Antibody variants against an Asgard transcription regulator

The target is an AsnC/Lrp ligand binding domain-containing transcription regulator from the Asgard group.

Target sequence: MITAFVSLSVAPGSDEDIVKKVINDSIVSEAWLTTGEFDVLLILVAHDAEQVNDYVSKNLRELEDVIRIVVTFGLESIRRVS

Starting antibody Fv, numbered sequentially along VH and along VL: VH: EVQLVQSGAEVKKPGESLKISCKGSGYSITDYRMGWVRQMPGKGLEWMGIISPETLYARYSPSFQGQVTISADKSITTAYLQWSSLKASDTAMYYCARSPVKLRGQALDLWGQGTLVTVSS VL: DIVMTQTPLSSPVTLGQPASISCRSSQSLVDDNGRSRLSWLQQRPGQPPRLLIYEASKRFSGVPDRFSGSGAGTDFTLKISRVEAEDVGVYYCMQQMQRLATFGGGTKVEIK

All structures and effects described here are predictions from a structural model, plausible but untested by experiment.

What happens with VH Glu54 to Lys and VL Gln96 to Pro? The glutamate lies near the like charge of target Asp17, and the glutamine rests against target Pro12.

Result: The pair is predicted to destabilize the complex greatly, leaving no reliable binding pose. Proline may distort CDR-L3, though neither edit is tested alone.

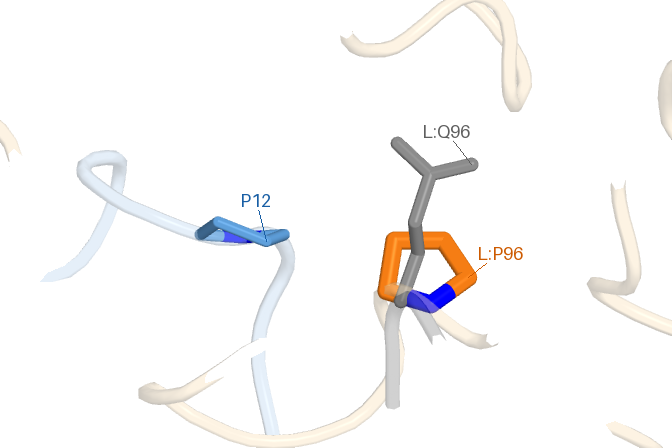
VL Gln96 to Pro beside target Pro12, with the old side chain gray, the new one orange and the target blue. Throughout, dashed lines are the polar contacts of just the one model drawn; the description keeps to bonds found in a majority of the models.

What does VH Leu103 to Gly do? This CDR-H3 leucine leans on target Glu64 and hydrogen-bonds to it through its backbone.

Result: The edit is expected to hurt badly, and the starting design stays. The model finds no convincing pose, perhaps because glycine loosens this version of the loop.

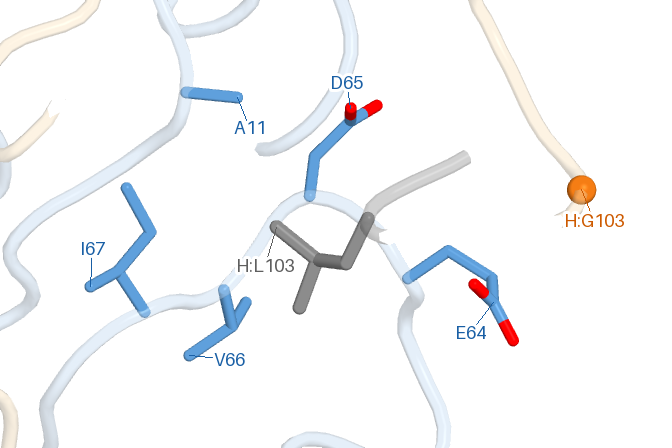
VH Leu103 to Gly, overlaid on the earlier pose near target Glu64 and Asp65.

How about VH Arg59 to Thr, where the CDR-H2 arginine forms a salt bridge with target Asp15?

Result: This is predicted to stabilize the complex and is kept. Threonine hydrogen-bonds to target Asp15, while VL Arg99 loses bonds to target Thr34 and Asp39. The contacts alone do not explain the gain.

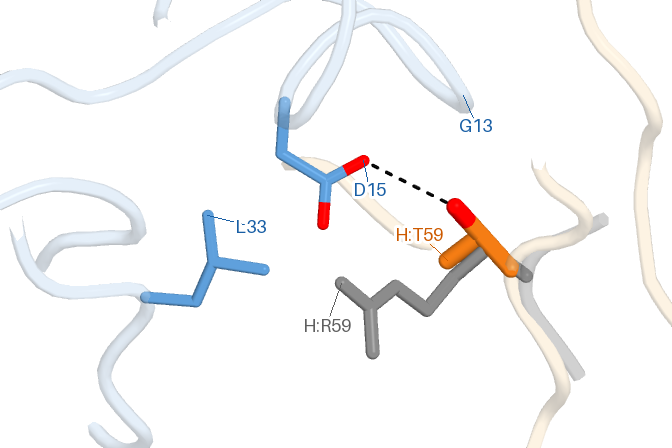
VH Arg59 to Thr near target Gly13, Asp15 and Leu33.

What if VH Leu103 to Gly now comes with VH Arg104 to Leu? The backbone of VH Leu103 bonds to target Glu64, while the arginine lies against that glutamate and bonds to its backbone.

Result: Together they are expected to help, and both carry forward. Glycine keeps the backbone bond and the new leucine makes no lasting contact, while VH Gln106 and VL Arg37 gain hydrogen bonds to target Asp65 and Glu64, respectively. Glycine's effect seems to depend on context, here the changes at VH 59 and 104.

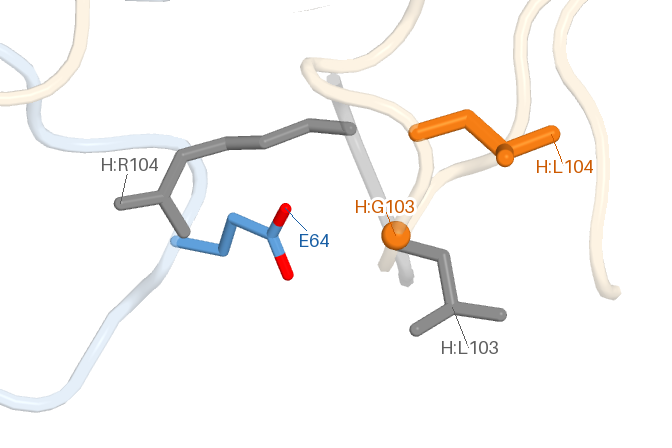
VH Leu103 to Gly and Arg104 to Leu at target Glu64, with the old binder overlaid on the new pose.

What follows from VH Lys102 to His and VL Asp32 to Tyr? The lysine grazes target Glu64. The CDR-L1 aspartate forms a salt bridge with target Arg61, touches Arg68 and bonds to the strand backbone at Ile67 and Ile69.

Result: Strong destabilization is predicted, with no dependable pose, so both are dropped. Losing the aspartate's charge pairing is a likely cause.

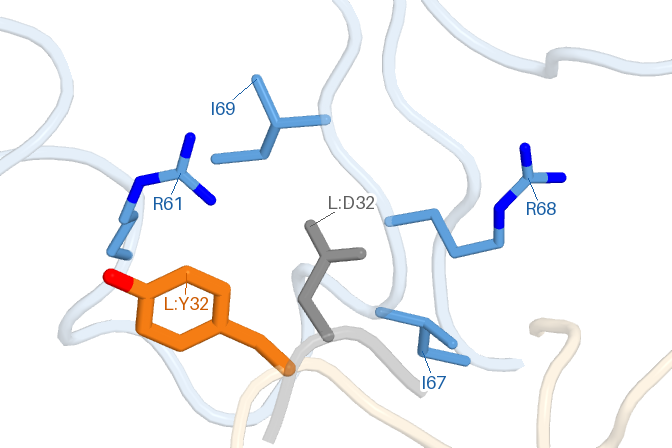
VL Asp32 to Tyr, overlaid on the earlier pose near target Arg61 and Ile67 through Ile69.

How do VH Val101 to Arg and VH Gly105 to Arg fare? The valine brushes target Glu64 and Asp65, and the glycine has no steady partner.

Result: Little change is expected, and neither is kept. VH Arg105 forms a salt bridge with target Glu64, but VH Gln106 loses its bond to target Asp65, possibly an even trade.

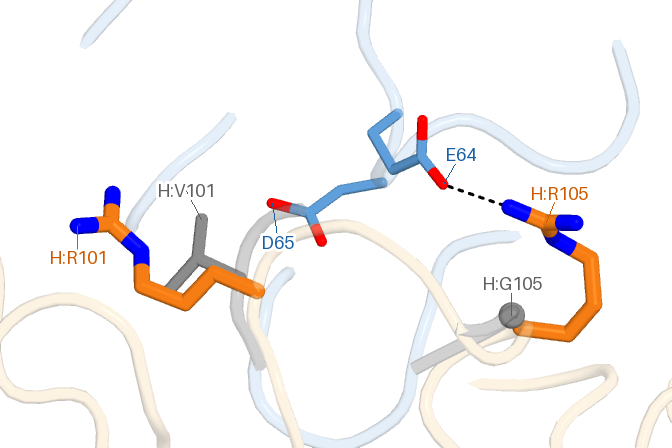
VH Val101 to Arg and Gly105 to Arg near target Glu64 and Asp65.

What about VH Thr59 to Tyr with VL Arg99 to Leu? The threonine now only skims target Gly13 and Asp15. In the best design so far, the CDR-L3 arginine forms salt bridges with target Asp15 and Asp39 and bonds to the backbone of Val10, Thr34 and Asp39.

Result: This step is expected to hurt severely and is discarded. Tyrosine finds no stable contact. Leucine keeps its main-chain bonds and fits against the target, but cannot pair with the aspartates, which probably accounts for much of the loss.

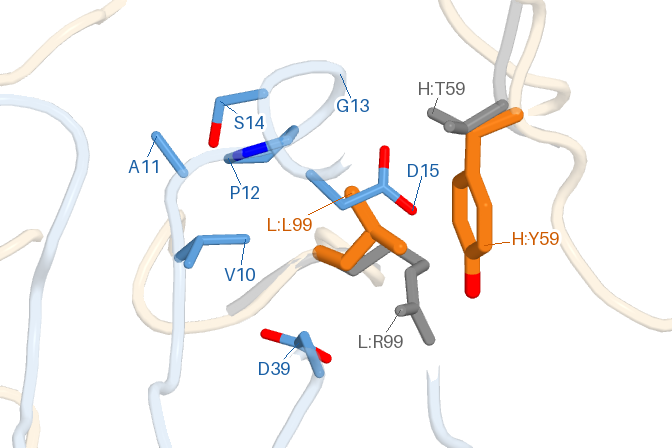
VL Arg99 to Leu and VH Thr59 to Tyr near target Val10, Asp15 and Asp39.

What comes of VH Thr55 to Tyr and VH Gln106 to Gly? The threonine sits against target helix residues Glu16 and Asp17, hydrogen-bonding to the latter, and the glutamine bonds to target Asp65.

Result: The edits are predicted to destabilize the complex and are left behind. Tyrosine lies against target Asp17 and Lys20, but both hydrogen bonds disappear, as does a salt bridge from VH Glu54 to target Lys20. Added bulk seems a poor substitute for these polar contacts.

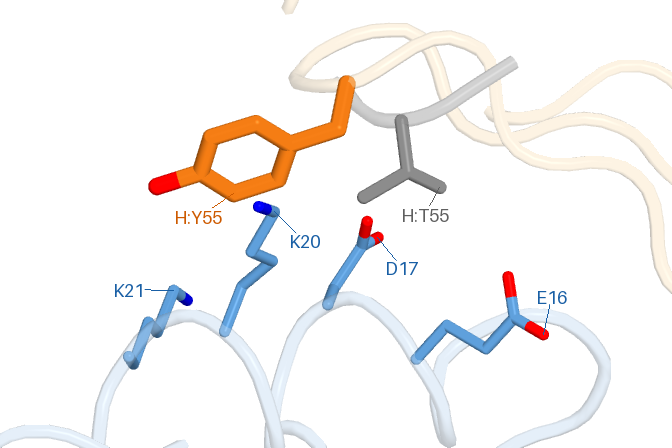
VH Thr55 to Tyr beside target Glu16, Asp17, Lys20 and Lys21.

What is the effect of VH Thr59 to Asp with VL Arg99 to Lys? The threonine lightly touches target Gly13 and Asp15, and the arginine bridges target Asp15 and Asp39.

Result: Predicted stability is about the same, so neither is adopted. Lysine keeps only the salt bridge to target Asp15. The new aspartate bonds to the backbone of target Gly13 but approaches the like charge of Asp15. A positive charge at VL 99 may matter more than arginine's full set of bonds.

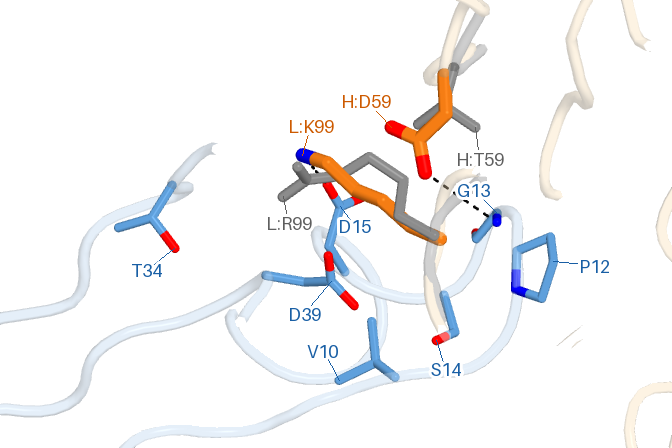
VL Arg99 to Lys and VH Thr59 to Asp near target Gly13, Asp15 and Asp39.

What does VH Ile50 to Leu do, where the CDR-H2 isoleucine rests on target Pro12?

Result: The swap is expected to hurt, and isoleucine stays. Leucine touches target Pro12 and Gly13, while VH Arg33 loses its packing and hydrogen bond with Gly13. The differently branched side chain may crowd out its neighbor.

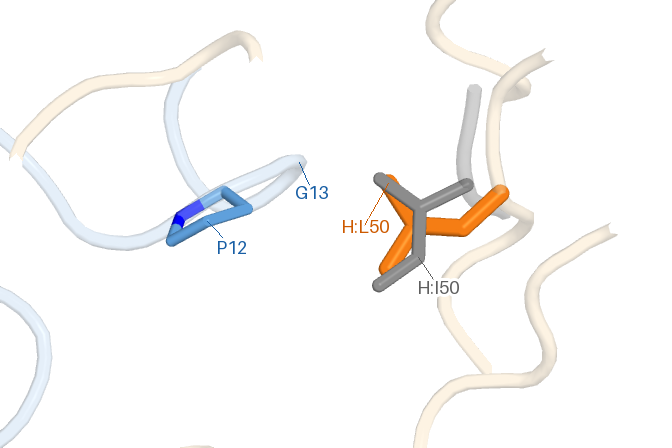
VH Ile50 to Leu at target Pro12 and Gly13.

How does VH Lys102 to His fare with VL Gln96 to Phe? The lysine just reaches target Glu64, and the glutamine lies against target Pro12.

Result: No real difference is predicted, and neither carries forward. Histidine hydrogen-bonds to target Glu64 and phenylalanine keeps the Pro12 contact. Since histidine is tolerated here, VL Asp32 to Tyr is the likelier cause of the earlier loss.

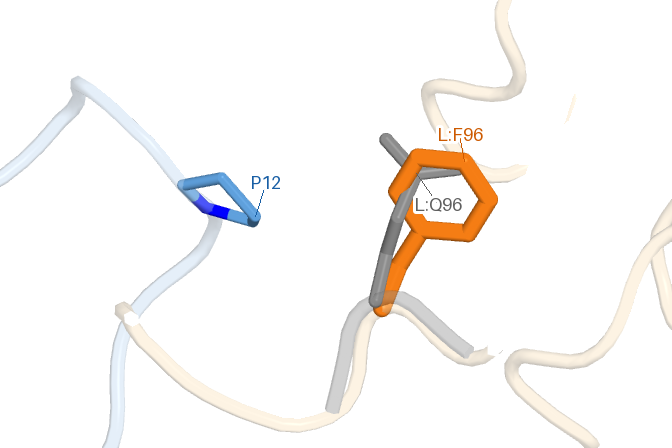
VL Gln96 to Phe at target Pro12.

What about VH Val101 to Thr with VL Gln96 to Asn? The valine grazes target Glu64 and Asp65, and the glutamine contacts target Pro12.

Result: The pair is predicted to stabilize the complex and joins the best design so far. Both positions keep their contacts, while VL Arg37 and VL Gln98 lose bonds to the target backbone. Threonine may suit the acidic surroundings, but the contacts offer no clear explanation, and neither edit can be credited alone.

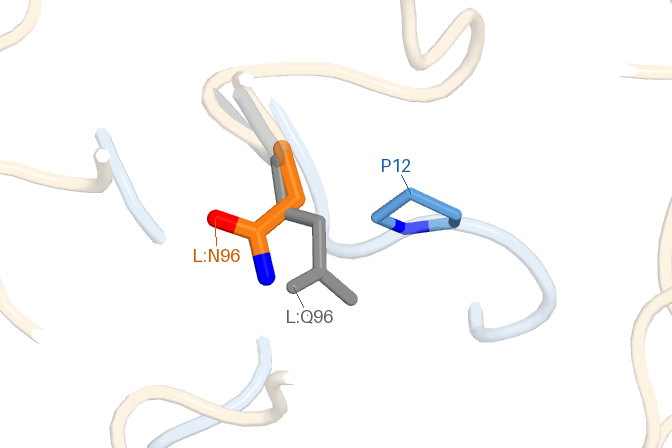
VL Gln96 to Asn at target Pro12.

What happens with VH Tyr57 to Pro and VH Gly103 to Tyr? VH Tyr57 lies against target Glu16 and Leu33, and the glycine's backbone bonds to target Glu64.

Result: This is expected to hurt greatly and is set aside. No trustworthy pose emerges. Proline removes the aromatic contact and may bend CDR-H2, and tyrosine may not fit in CDR-H3.

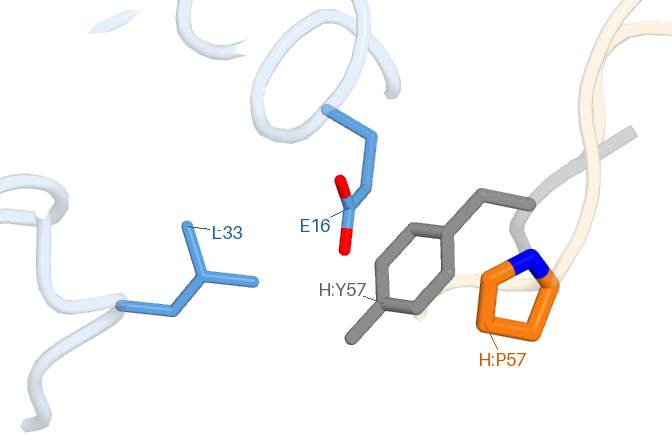
VH Tyr57 to Pro, overlaid on the earlier pose near target Glu16 and Leu33.

How about VH Gly103 to Pro with VL Asp32 to Phe? The glycine bonds to target Glu64, and the aspartate holds target Arg61 and the strand from Ile67 to Ile69.

Result: A large destabilization is predicted, so neither stays. Proline, lacking an amide hydrogen, loses the backbone bond. Phenylalanine spreads over the strand but gives up the salt bridge, and VL Arg99 loses its own to target Asp39. Packing apparently cannot make up for these losses.

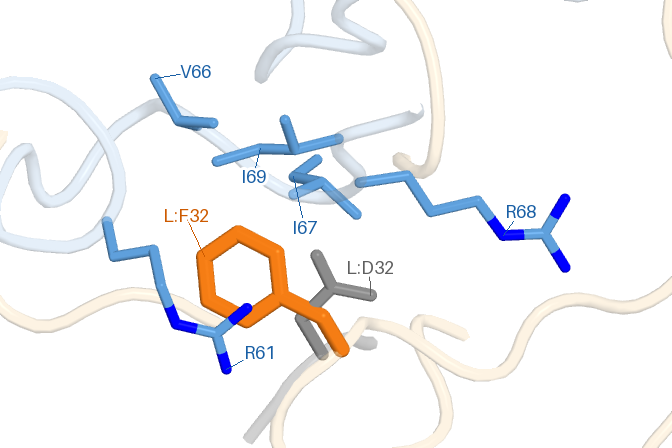
VL Asp32 to Phe near target Arg61 and Val66 through Ile69.

What do VH Arg33 to Leu and VL Arg99 to Asp do? The CDR-H1 arginine contacts target Gly13 and Ser14 and forms salt bridges with Asp17 and Asp65. The VL arginine pairs with target Asp15 and Asp39.

Result: They are expected to hurt severely and are dropped. The model cannot place the antibody reliably, probably because both positive charges vanish and a negative one would face the target's aspartates.

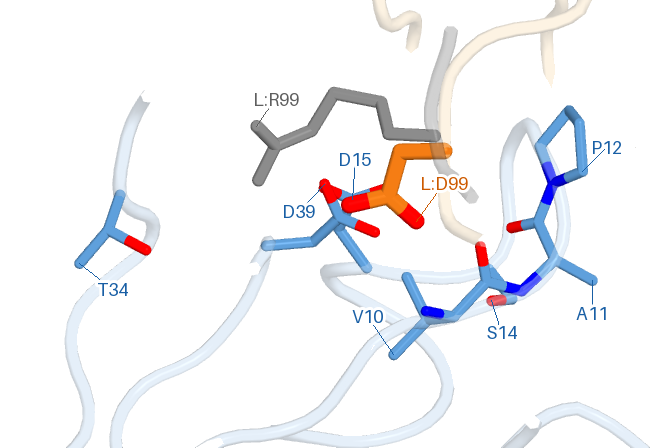
VL Arg99 to Asp, overlaid on the earlier pose near target Asp15, Thr34 and Asp39.

What comes of VL Val30 to Trp and VL Arg37 to Asn in CDR-L1? The valine brushes target Arg68, and the arginine rests on target Ile67.

Result: The step is predicted to destabilize the complex and is not kept. Tryptophan adds little contact and asparagine hardly reaches target Ile67. That lost packing may outweigh gains elsewhere, including a salt bridge from VL Arg35 to target Glu64.

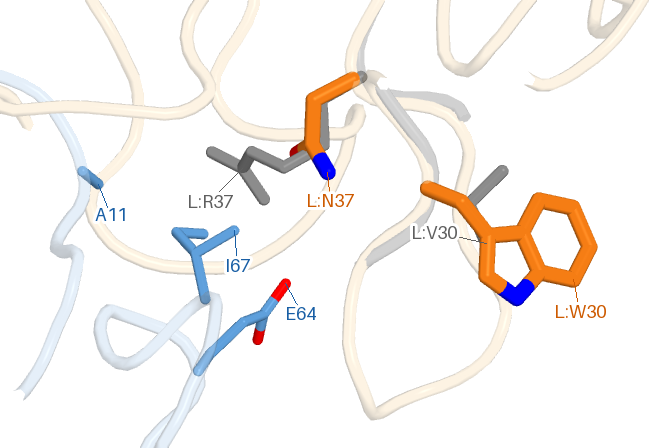
VL Arg37 to Asn and Val30 to Trp with target Ala11, Glu64 and Ile67.

The best design overall carries VH Arg59 to Thr, Val101 to Thr, Leu103 to Gly and Arg104 to Leu, plus VL Gln96 to Asn. Its complex is predicted to be far more stable than the starting one, with a confidently modelled interface.

Final sequence: VH: EVQLVQSGAEVKKPGESLKISCKGSGYSITDYRMGWVRQMPGKGLEWMGIISPETLYATYSPSFQGQVTISADKSITTAYLQWSSLKASDTAMYYCARSPTKGLGQALDLWGQGTLVTVSS VL: DIVMTQTPLSSPVTLGQPASISCRSSQSLVDDNGRSRLSWLQQRPGQPPRLLIYEASKRFSGVPDRFSGSGAGTDFTLKISRVEAEDVGVYYCMQNMQRLATFGGGTKVEIK

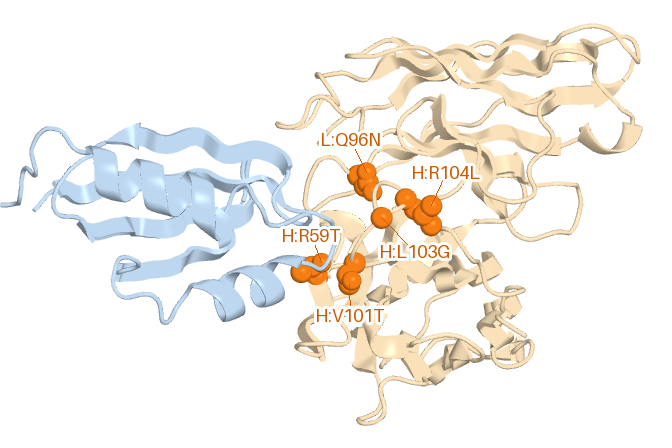
The final complex, with the target pale blue, the binder pale orange and side chains that differ from the start as orange spheres.

What does this target want from a binder? The predictions favor matched charges: arginine at VH 33 for target Asp17 and Asp65, a positive side chain at VL 99 near target Asp15 and Asp39, and aspartate at VL 32 for target Arg61. Around these, they favor hydrogen bonds from VH Ser52 and Thr55 to target Asp17 and from VH Gln106 to target Asp65. Packing comes from VH Ile50 and VL Asn96 on target Pro12, VH Tyr57 on target Glu16 and Leu33, and VL Arg37 on target Ile67.

The predictions also prefer threonine to arginine at VH 59, and favor VH Gly103 only in the company of VH Thr59 and Leu104. They disfavor leucine at VH 50 and, on the evidence of paired edits, prolines in the contacting loops and hydrophobic or oppositely charged replacements for the charged anchors.